Reading a nanobody interface, one step at a time

The surface this nanobody covers on an ADP-ribosyltransferase from Pseudomonas aeruginosa is built mostly from beta strands, bordered by helix and loop. All structures and binding effects described here come from computation, and none has been measured.

Target sequence: AFEKSGQAEQVVKTFRGTRGGDAFNAVEEGKVGHDDGYLSTSLNPGVARSFGQGTISTVFGRSGIDVSGISNYKKEKEILYNKETDMRVLLSASDEQGVTRRVLEEAA

Starting nanobody: EVKLVESGGGLVQPGGSLRLSCAASGSISIFAIVGWYRQTPGKQRDLVADIIGEDLLNYGDSVKGRFTISRDNTKNTVYLQMNSLKPEDTAVYYCYGVRLSYGAYWGQGTQVTVSS

Computed backbone of the complex, before any changes:
């Protein structure tokens, strides 16, 4: 057994808001894509909502790094995903106001 | 394959109340998100409410304060209590669930009509 048998990793639920679109706009539901840069998320759903009016995402993943200890700008409880971390789009739905709700899961 | 089946839709007067149910054919606990969207013909789906994880509730702006989402894991059912209904709430209501690694599952929809 490799990685999973000796290393318990729990899926961490985080949230992200962006104005307008994001790198996953071009990724069809069910498919895998990534942001070329770092993907900044928050454990706090309310804070993520206050940042975003274009796309609001719920992110389920295992490889994010808690960077709240080095962030002196705000108390967002930021979880940072490395550049080009692959994410599967589990749901992408836009409403009449153009706000997109997205659910992402880190791909293995 | 797990199926989601809505019930409880119907015709109701403005100001009235209605409770929708969404029964899962298996355990509702397999879903990381469960909830409701609604759709009026010719328009995009609108989020009504969902439950993210075990207890994080999320409501669309137009229903906040009037609708309450809940779930009963022992009955594998998600509920939407709709109070103070308005004609604008007329739509087909769809139950949905998101299962990690599998994606989104949708019910068949139940019609809610609020008519004076």
């Amino acid at each position: 057994a490799f990685e999973k048998s000796g290393q318990a990793e729990q899926v961490v639920k985080t949230f992200r808001g962006t104005r307008g679109g994001d790198a996953f706009n071009a990724v069809e539901e069910g498919k895998v894509g990534h942001d070329d840069g770092y993907l900044s998320t928050s454990l706090n759903p309310g804070v993520a909502r206050s940042f975003g009016q274009g796309t609001i995402s719920t992110v389920f993943g295992r490889s994010g790094i808690d960077v709240s200890g080095i962030s002196n700008y705000k108390k967002e409880k930021e979880i940072l995903y490395n550049k080009e971390t692959d994410m599967r789009v589990l749901l992408s739905a836009s409403d009449e106001q153009g706000v997109t709700r997205r659910v992402l899961e880190e791909a293995a | 394959e797990v199926k989601l089946v809505e019930s409880g839709g119907g015709l109701v007067q403005p100001g009235g109340s209605l409770r929708l149910s969404c029964a899962a054919s298996g355990s509702i606990s397999i879903f990381a998100i469960v909830g409701w969207y609604r759709q009026t013909p010719g328009k995009q789906r609108d989020l009504v409410a969902d439950i993210i994880g075990e207890d994080l509730l999320n409501y669309g702006d137009s229903v906040k304060g009037r609708f309450t989402i809940s779930r009963d894991n022992t009955k594998n059912t998600v509920y939407l209590q709709m109070n103070s209904l308005k004609p604008e709430d007329t739509a087909v209501y769809y139950c949905y669930g998101v299962r990690l690694s599998y994606g989104a599952y949708w019910g068949q929809g139940t019609q809610v009509t609020v008519s004076s």

Residues are numbered sequentially along each chain, without an antibody numbering scheme. On the target, the hydrophobic Phe15, Phe60, Leu90, Leu91 and Val103 lie among the charged Lys13, Arg101 and Glu105. The binder meets them with its three variable loops, CDR1 to CDR3, while its framework reaches target Ala93, Asp95 and Glu96. Each step makes one or more swaps in the binder and is compared with the template, the leading design at that point.

Step 1. What does Asp50Pro do in CDR2? Result: predicted affinity decreases sharply. Binder Asp50 forms a salt bridge with target Arg101, whereas proline has no charge and keeps no stable contact. The binder also moves, and its framework loses contacts with target Asp95 and Glu96.

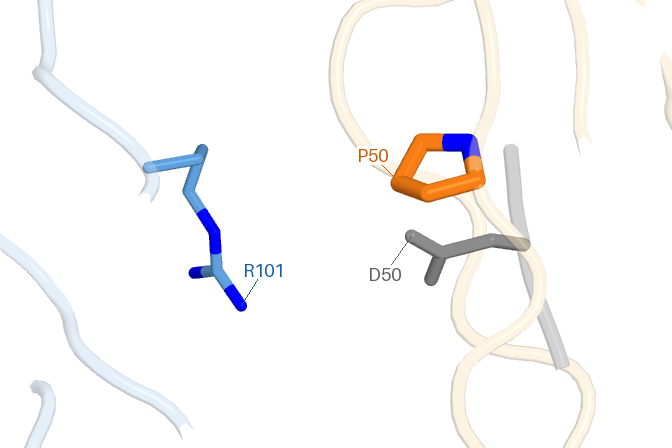
Asp50Pro beside target Arg101, with the old side chain in gray, the new one in orange and target residues in blue. The close-ups each come from a single predicted structure, whose polar contacts are dashed; the text counts only contacts that most of the models share.

Step 2. How does CDR3 respond to Val98Tyr + Leu100Ser + Ser101His? Result: the predicted effect is strongly negative. In the template, binder Val98 rests on target Leu90 and Leu91, Leu100 lies against target Phe60 and Glu105, and Ser101 hydrogen-bonds to that glutamate. The variant cannot be placed reliably, so its contacts are unknown.

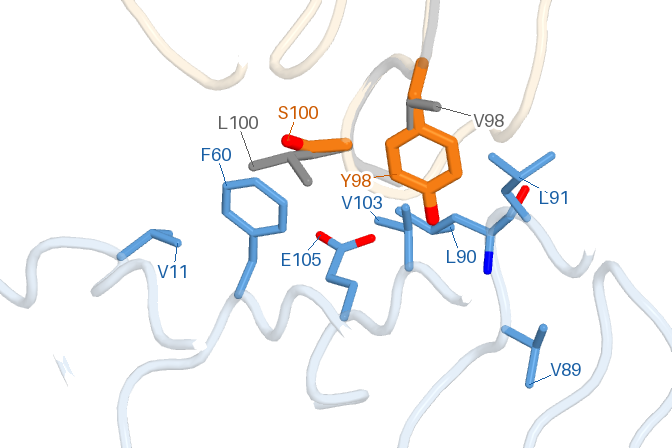
Val98Tyr and Leu100Ser, overlaid on the template's pose, near target Phe60, Leu90, Leu91 and Glu105.

Step 3. What follows from Leu56Asp in CDR2? Result: predicted affinity increases. The leucine touches target Phe15 and Pro45. Aspartate gives up Pro45, keeps Phe15 and adds a salt bridge to target Lys13, a charge pairing that probably explains the gain. This variant becomes the template.

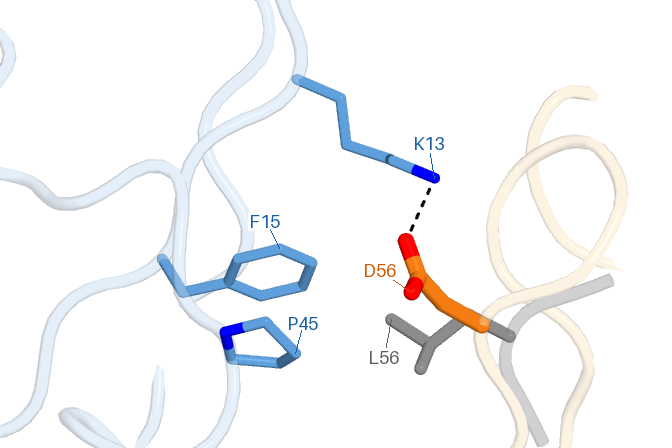
Leu56Asp with target Lys13, Phe15 and Pro45.

Step 4. What happens when Ile52Val + Val98Ala + Ser101Ala shrinks side chains in CDR2 and CDR3? Result: a large decrease in predicted affinity. Binder Val52 keeps the backbone hydrogen bond to target Lys13 but loses target Phe15. Ala98 no longer reaches target Leu91, and Ala101, lacking a hydroxyl, holds target Glu105 through the backbone alone. These losses may add up.

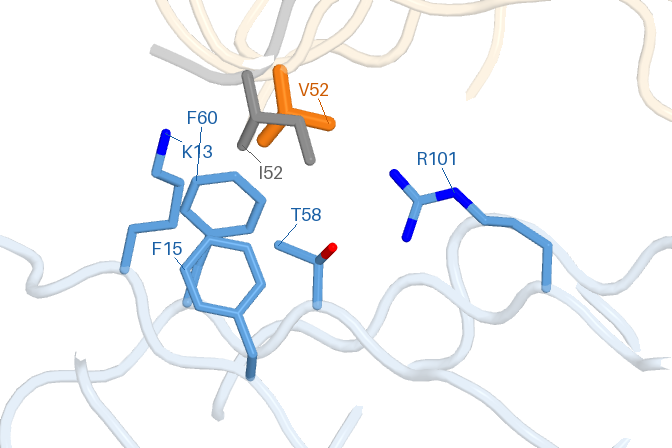
Ile52Val with target Lys13, Phe15 and Phe60.

Step 5. How does Asp50Leu + Val98Leu + Gly103Asp fare? Result: the predicted effect is heavily negative. No dependable binding geometry emerges. The swaps remove the charge that pairs with target Arg101 and introduce another near the hydrophobic target Leu90, and either could be costly.

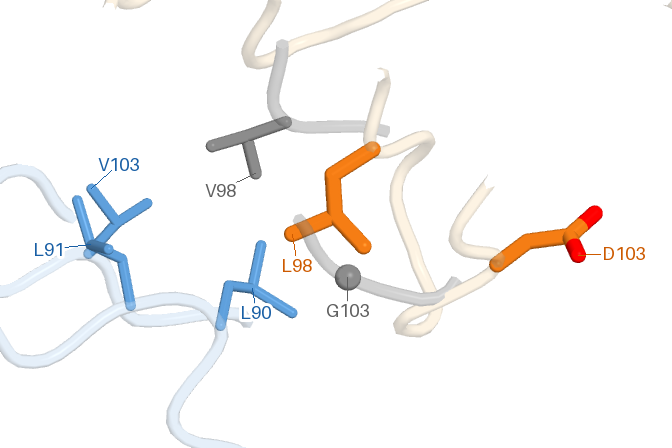
Val98Leu and Gly103Asp near target Leu90, Leu91 and Val103.

Step 6. What about Leu57Phe in CDR2? Result: predicted affinity decreases. Neither side chain makes lasting contact with the target here. Elsewhere, binder Ile52 loses target Phe15 and binder Val98 loses target Leu91, which suggests an indirect effect.

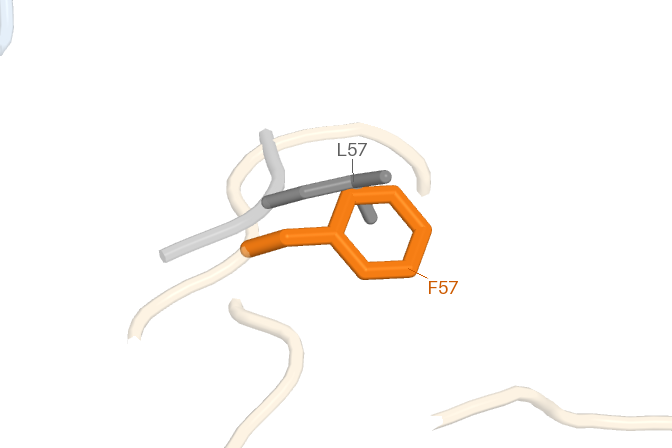
Leu57Phe, with no target residue close enough to draw.

Step 7. What comes of Ile33Phe + Asp50Glu + Leu100Ser + Ser101Lys, spanning all three loops? Result: predicted affinity decreases steeply. The binder's position becomes too uncertain to read. In the template, binder Ile33 fits against target Phe60 and Val103, where a ring might crowd. Glu50 keeps the negative charge, but its own effect cannot be separated from the rest.

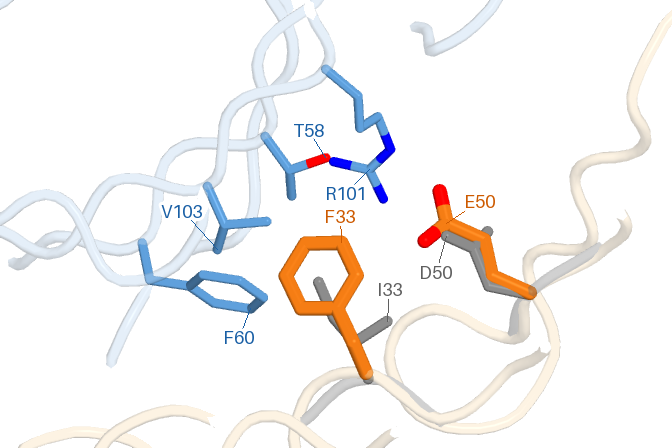
Ile33Phe and Asp50Glu, overlaid on the template's pose, near target Thr58, Phe60, Arg101 and Val103.

Step 8. Where does Ile52Phe + Gly53Asp + Leu100Gly lead? Result: to a strongly negative predicted effect, with no trustworthy model of the complex. Glycine at binder position 100 removes the side chain that covers target Phe60, while the other swaps add bulk and charge near target Lys13. Any of them could contribute.

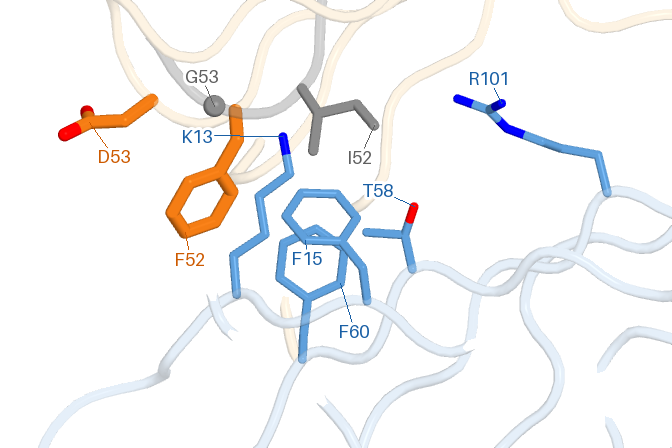
Ile52Phe and Gly53Asp near target Lys13, Phe15 and Phe60.

Step 9. What is the effect of Ala32Val + Tyr96Gln + Leu100Lys in CDR1 and CDR3? Result: predicted affinity decreases greatly. Binder Ala32 and Leu100 normally touch target Phe60, and binder Tyr96 touches target Leu91. More polar side chains may suit these hydrophobic partners poorly, though the variant's placement is too doubtful to tell.

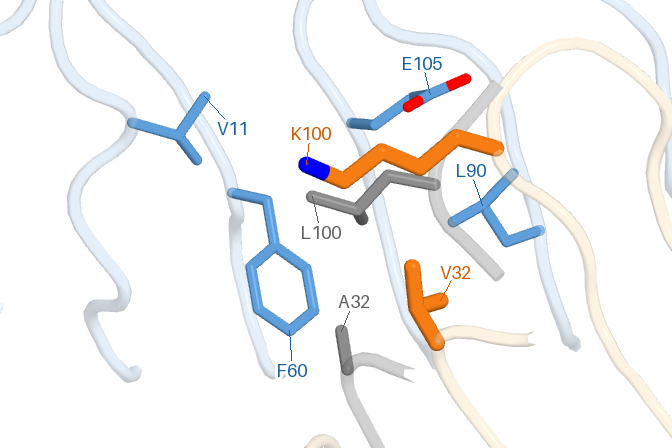
Leu100Lys and Ala32Val near target Val11, Phe60, Leu90 and Glu105.

Step 10. How does Asp50Pro behave now that the template carries Asp56? Result: the predicted effect is again strongly negative. Proline only grazes target Arg101, and binder Asp46 ends up near the like-charged target Glu96. Losing the salt bridge is a likely cause on both templates, although proline may also distort the backbone.

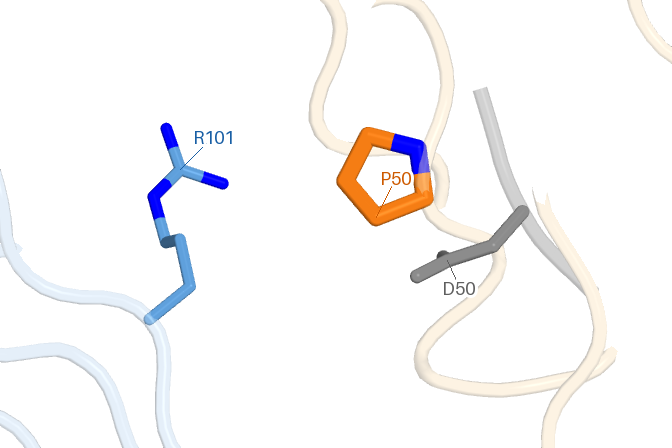
Asp50Pro with target Arg101.

Step 11. What does Ile33Val + Gly53Leu + Asp56Gln + Ser101Gly bring? Result: a large decrease in predicted affinity. Binder Val33 loses target Val103, Gly101 loses the side-chain hydrogen bond to target Glu105, and Gln56 cannot form a salt bridge with target Lys13. Binder Asp55 takes over that bridge and Leu53 meets target Lys13 and Phe60, but these gains apparently fall short.

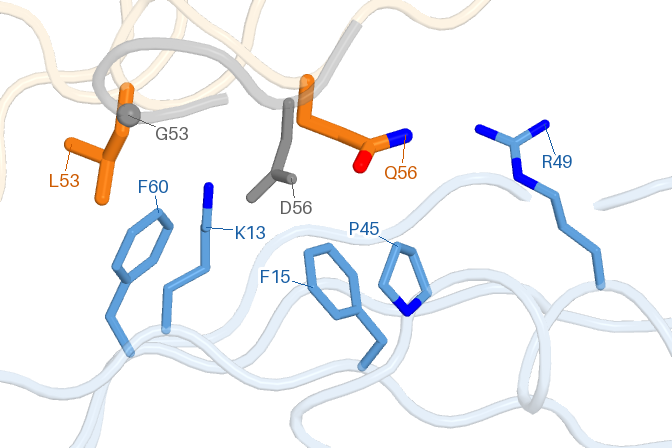
Asp56Gln and Gly53Leu with target Lys13, Phe15, Pro45 and Phe60.

Step 12. How much does Gly103Ser in CDR3 matter? Result: predicted affinity decreases sharply. The glycine merely brushes target Leu90, and serine has no stable partner. Yet the binder repositions, parting its Ile33 from target Phe60 and its Tyr37 from target Ala93. Glycine may permit a loop shape that other residues disfavor, which would also fit step 5.

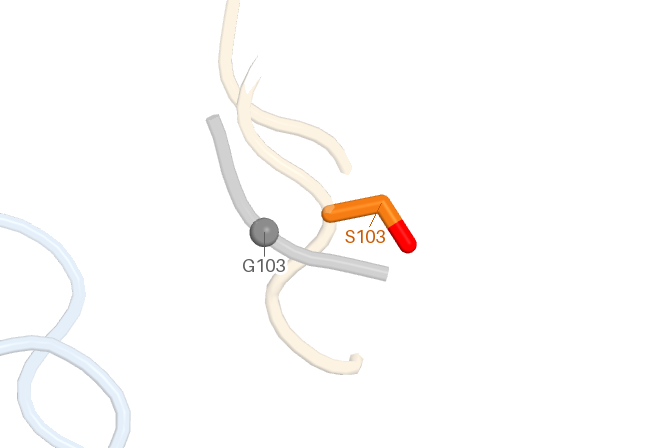
Gly103Ser, with the old binder overlaid on the new pose and no target residue close enough to draw.

Step 13. And Asn58Phe in CDR2? Result: the predicted effect is negative. The asparagine has no regular partner, while the ring reaches target Ile56. That added hydrophobic contact does not explain the decrease.

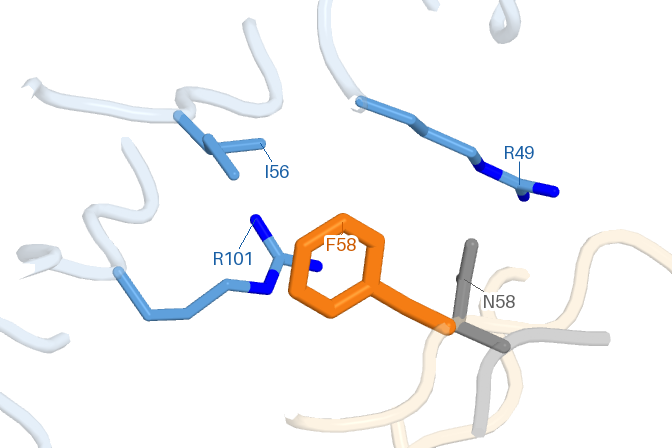
Asn58Phe with target Arg49, Ile56 and Arg101.

Step 14. What happens with Asp50Tyr + Asp56Val + Val98Trp? Result: predicted affinity decreases by a wide margin, and the binder cannot be positioned with confidence. The acids that pair with target Arg101 and Lys13 are gone, and tryptophan may be too large for the valine's place on target Leu90 and Leu91.

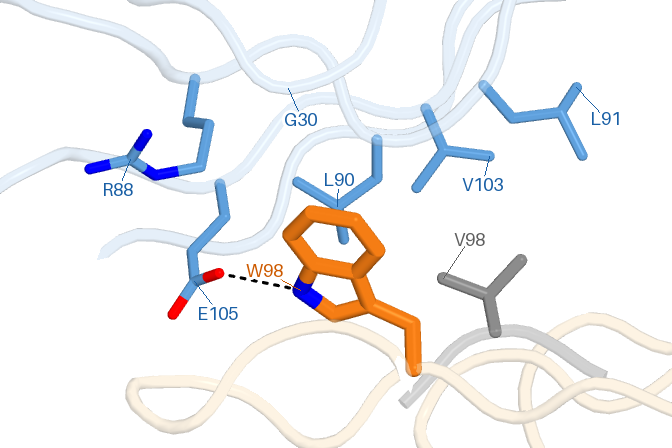
Val98Trp near target Arg88, Leu90, Leu91 and Val103.

Step 15. How does Ile52Val + Asp56Met + Tyr96Ser + Ser101Tyr turn out? Result: the predicted effect is strongly negative. The swaps alter the binder's partners for target Lys13, Phe15, Leu91 and Glu105 all at once. With no reliable complex to inspect, the loss cannot be traced to one of them.

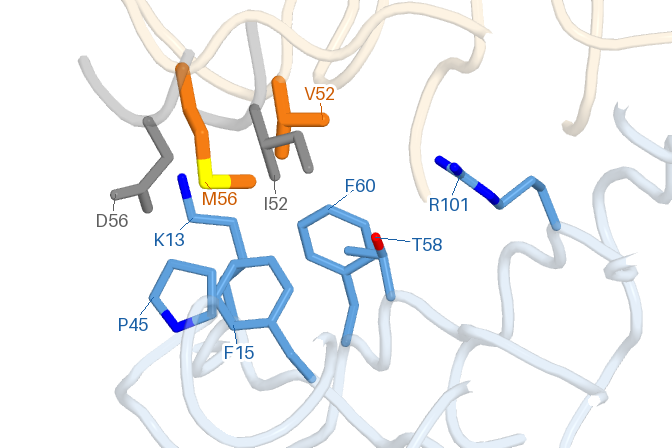
Ile52Val and Asp56Met near target Lys13, Phe15 and Pro45.

Step 16. What does Val98Ala do by itself? Result: predicted affinity decreases steeply. Valine spans target Leu90 and Leu91, but alanine scarcely reaches Leu90, and framework contacts rearrange. The lost hydrophobic packing is the likely cause, and this swap could account for much of the decrease in step 4.

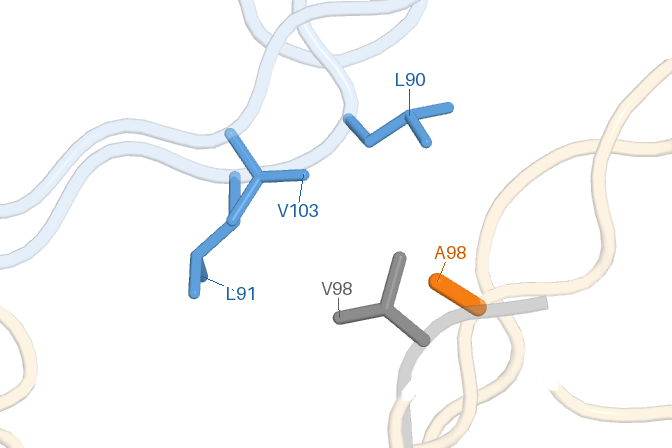
Val98Ala with target Leu90, Leu91 and Val103.

Step 17. What about Leu57Phe + Asn58Phe + Tyr96Leu together? Result: the predicted effect is positive. Binder Phe58 now nestles among target Phe15, Ala48, Ile56 and Arg101, while Phe57 stays off the target. Leu96 preserves the tyrosine's contact with target Leu91, and binder Asp55 gains a salt bridge to target Lys13. Each phenylalanine swap is unfavorable alone, so the gain may come from their cooperation, from Leu96 or from both. All three enter the template.

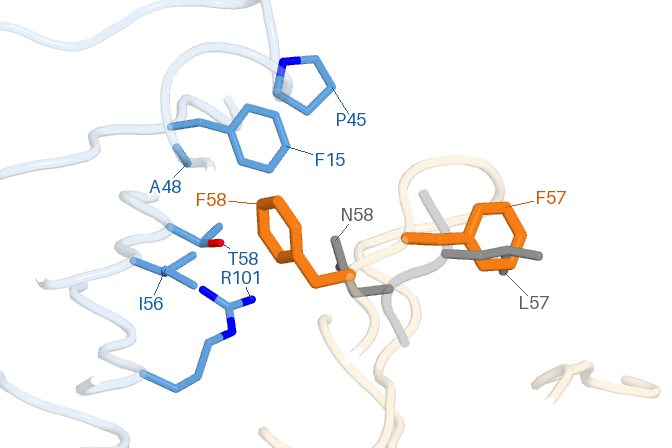
Asn58Phe and Leu57Phe with target Phe15, Pro45, Ala48, Ile56 and Arg101.

Step 18. What follows from Gly53Asp + Leu96Glu + Arg99Lys? Result: predicted affinity decreases. Binder Asp53 forms a salt bridge with target Lys13, but the new glutamate trades contact with target Leu91 for a spot near the like-charged target Glu29. Binder Lys99 loses the arginine's faint contact with target Leu90, and the whole nanobody moves, pulling its Ile33 off target Thr58 and Phe60. Repulsion and lost packing plausibly outweigh the bridge.

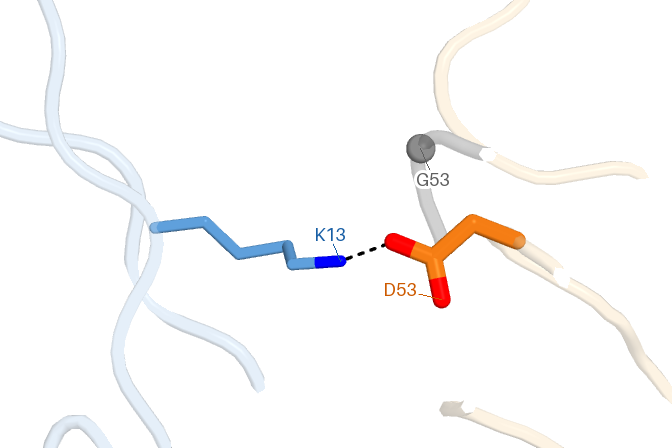
Gly53Asp with target Lys13.

Step 19. How does Ile52Val + Gly53Asp + Asp56Pro + Ala104Leu fare? Result: predicted affinity increases. Binder Pro56 gives up the salt bridge to target Lys13 and only skims target Arg49, but Asp53 now pairs with that lysine. Val52 still touches target Lys13 and Phe15, without the backbone hydrogen bond, and Leu104 turns a glancing contact with target Leu91 into close packing. The binder settles differently, with framework Arg38 forming a salt bridge to target Glu96. No single swap can be credited, and all four are kept.

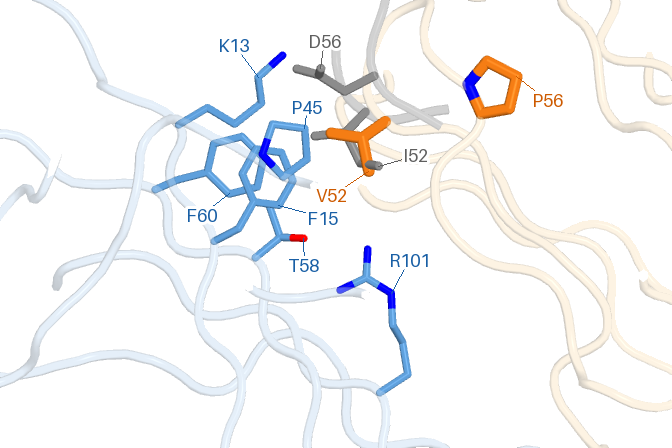
Ile52Val and Asp56Pro with target Lys13, Phe15, Pro45 and Arg101.

The design from step 19 is the best overall, with a confidently modelled interface and a predicted affinity far above the starting nanobody's. It carries Ile52Val + Gly53Asp + Asp56Pro + Leu57Phe + Asn58Phe + Tyr96Leu + Ala104Leu.

Final nanobody: EVKLVESGGGLVQPGGSLRLSCAASGSISIFAIVGWYRQTPGKQRDLVADIVDEDPFFYGDSVKGRFTISRDNTKNTVYLQMNSLKPEDTAVYYCLGVRLSYGLYWGQGTQVTVSS

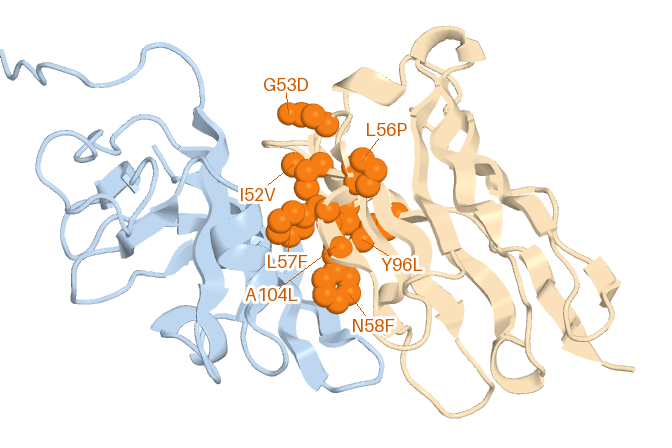
The final complex, with the target in pale blue, the binder in pale orange and side chains that differ from the start as orange spheres.

So what does this target want from a binder? The predictions favor acidic partners for its basic residues: Asp50 for target Arg101, and a CDR2 aspartate for target Lys13. Binder position 56 or 53 can supply the latter, although that bridge does not guarantee a gain.

They also favor medium-sized aliphatic side chains over the target's hydrophobic strands: binder Leu96, Val98 and Leu104 on target Leu90 and Leu91, and binder Ile33 and Leu100, alongside the small Ala32, on target Phe60. Binder Ser101 offers target Glu105 a hydroxyl. The support for Val98 is direct, while the others are changed only in combinations. Aromatic rings at binder positions 57 and 58 are favored only together and in the company of Leu96. In the final model, Phe57 lies against target Phe15, Pro45, Arg49, Ile56 and Arg101, and Phe58 against target Ile56, Asp95 and Val99.

The predictions argue against proline at binder position 50, shrinking Val98 and replacing Gly103. More tentatively, they disfavor polar residues at binder positions 96 and 100, including an acid at 96 that would sit near target Glu29.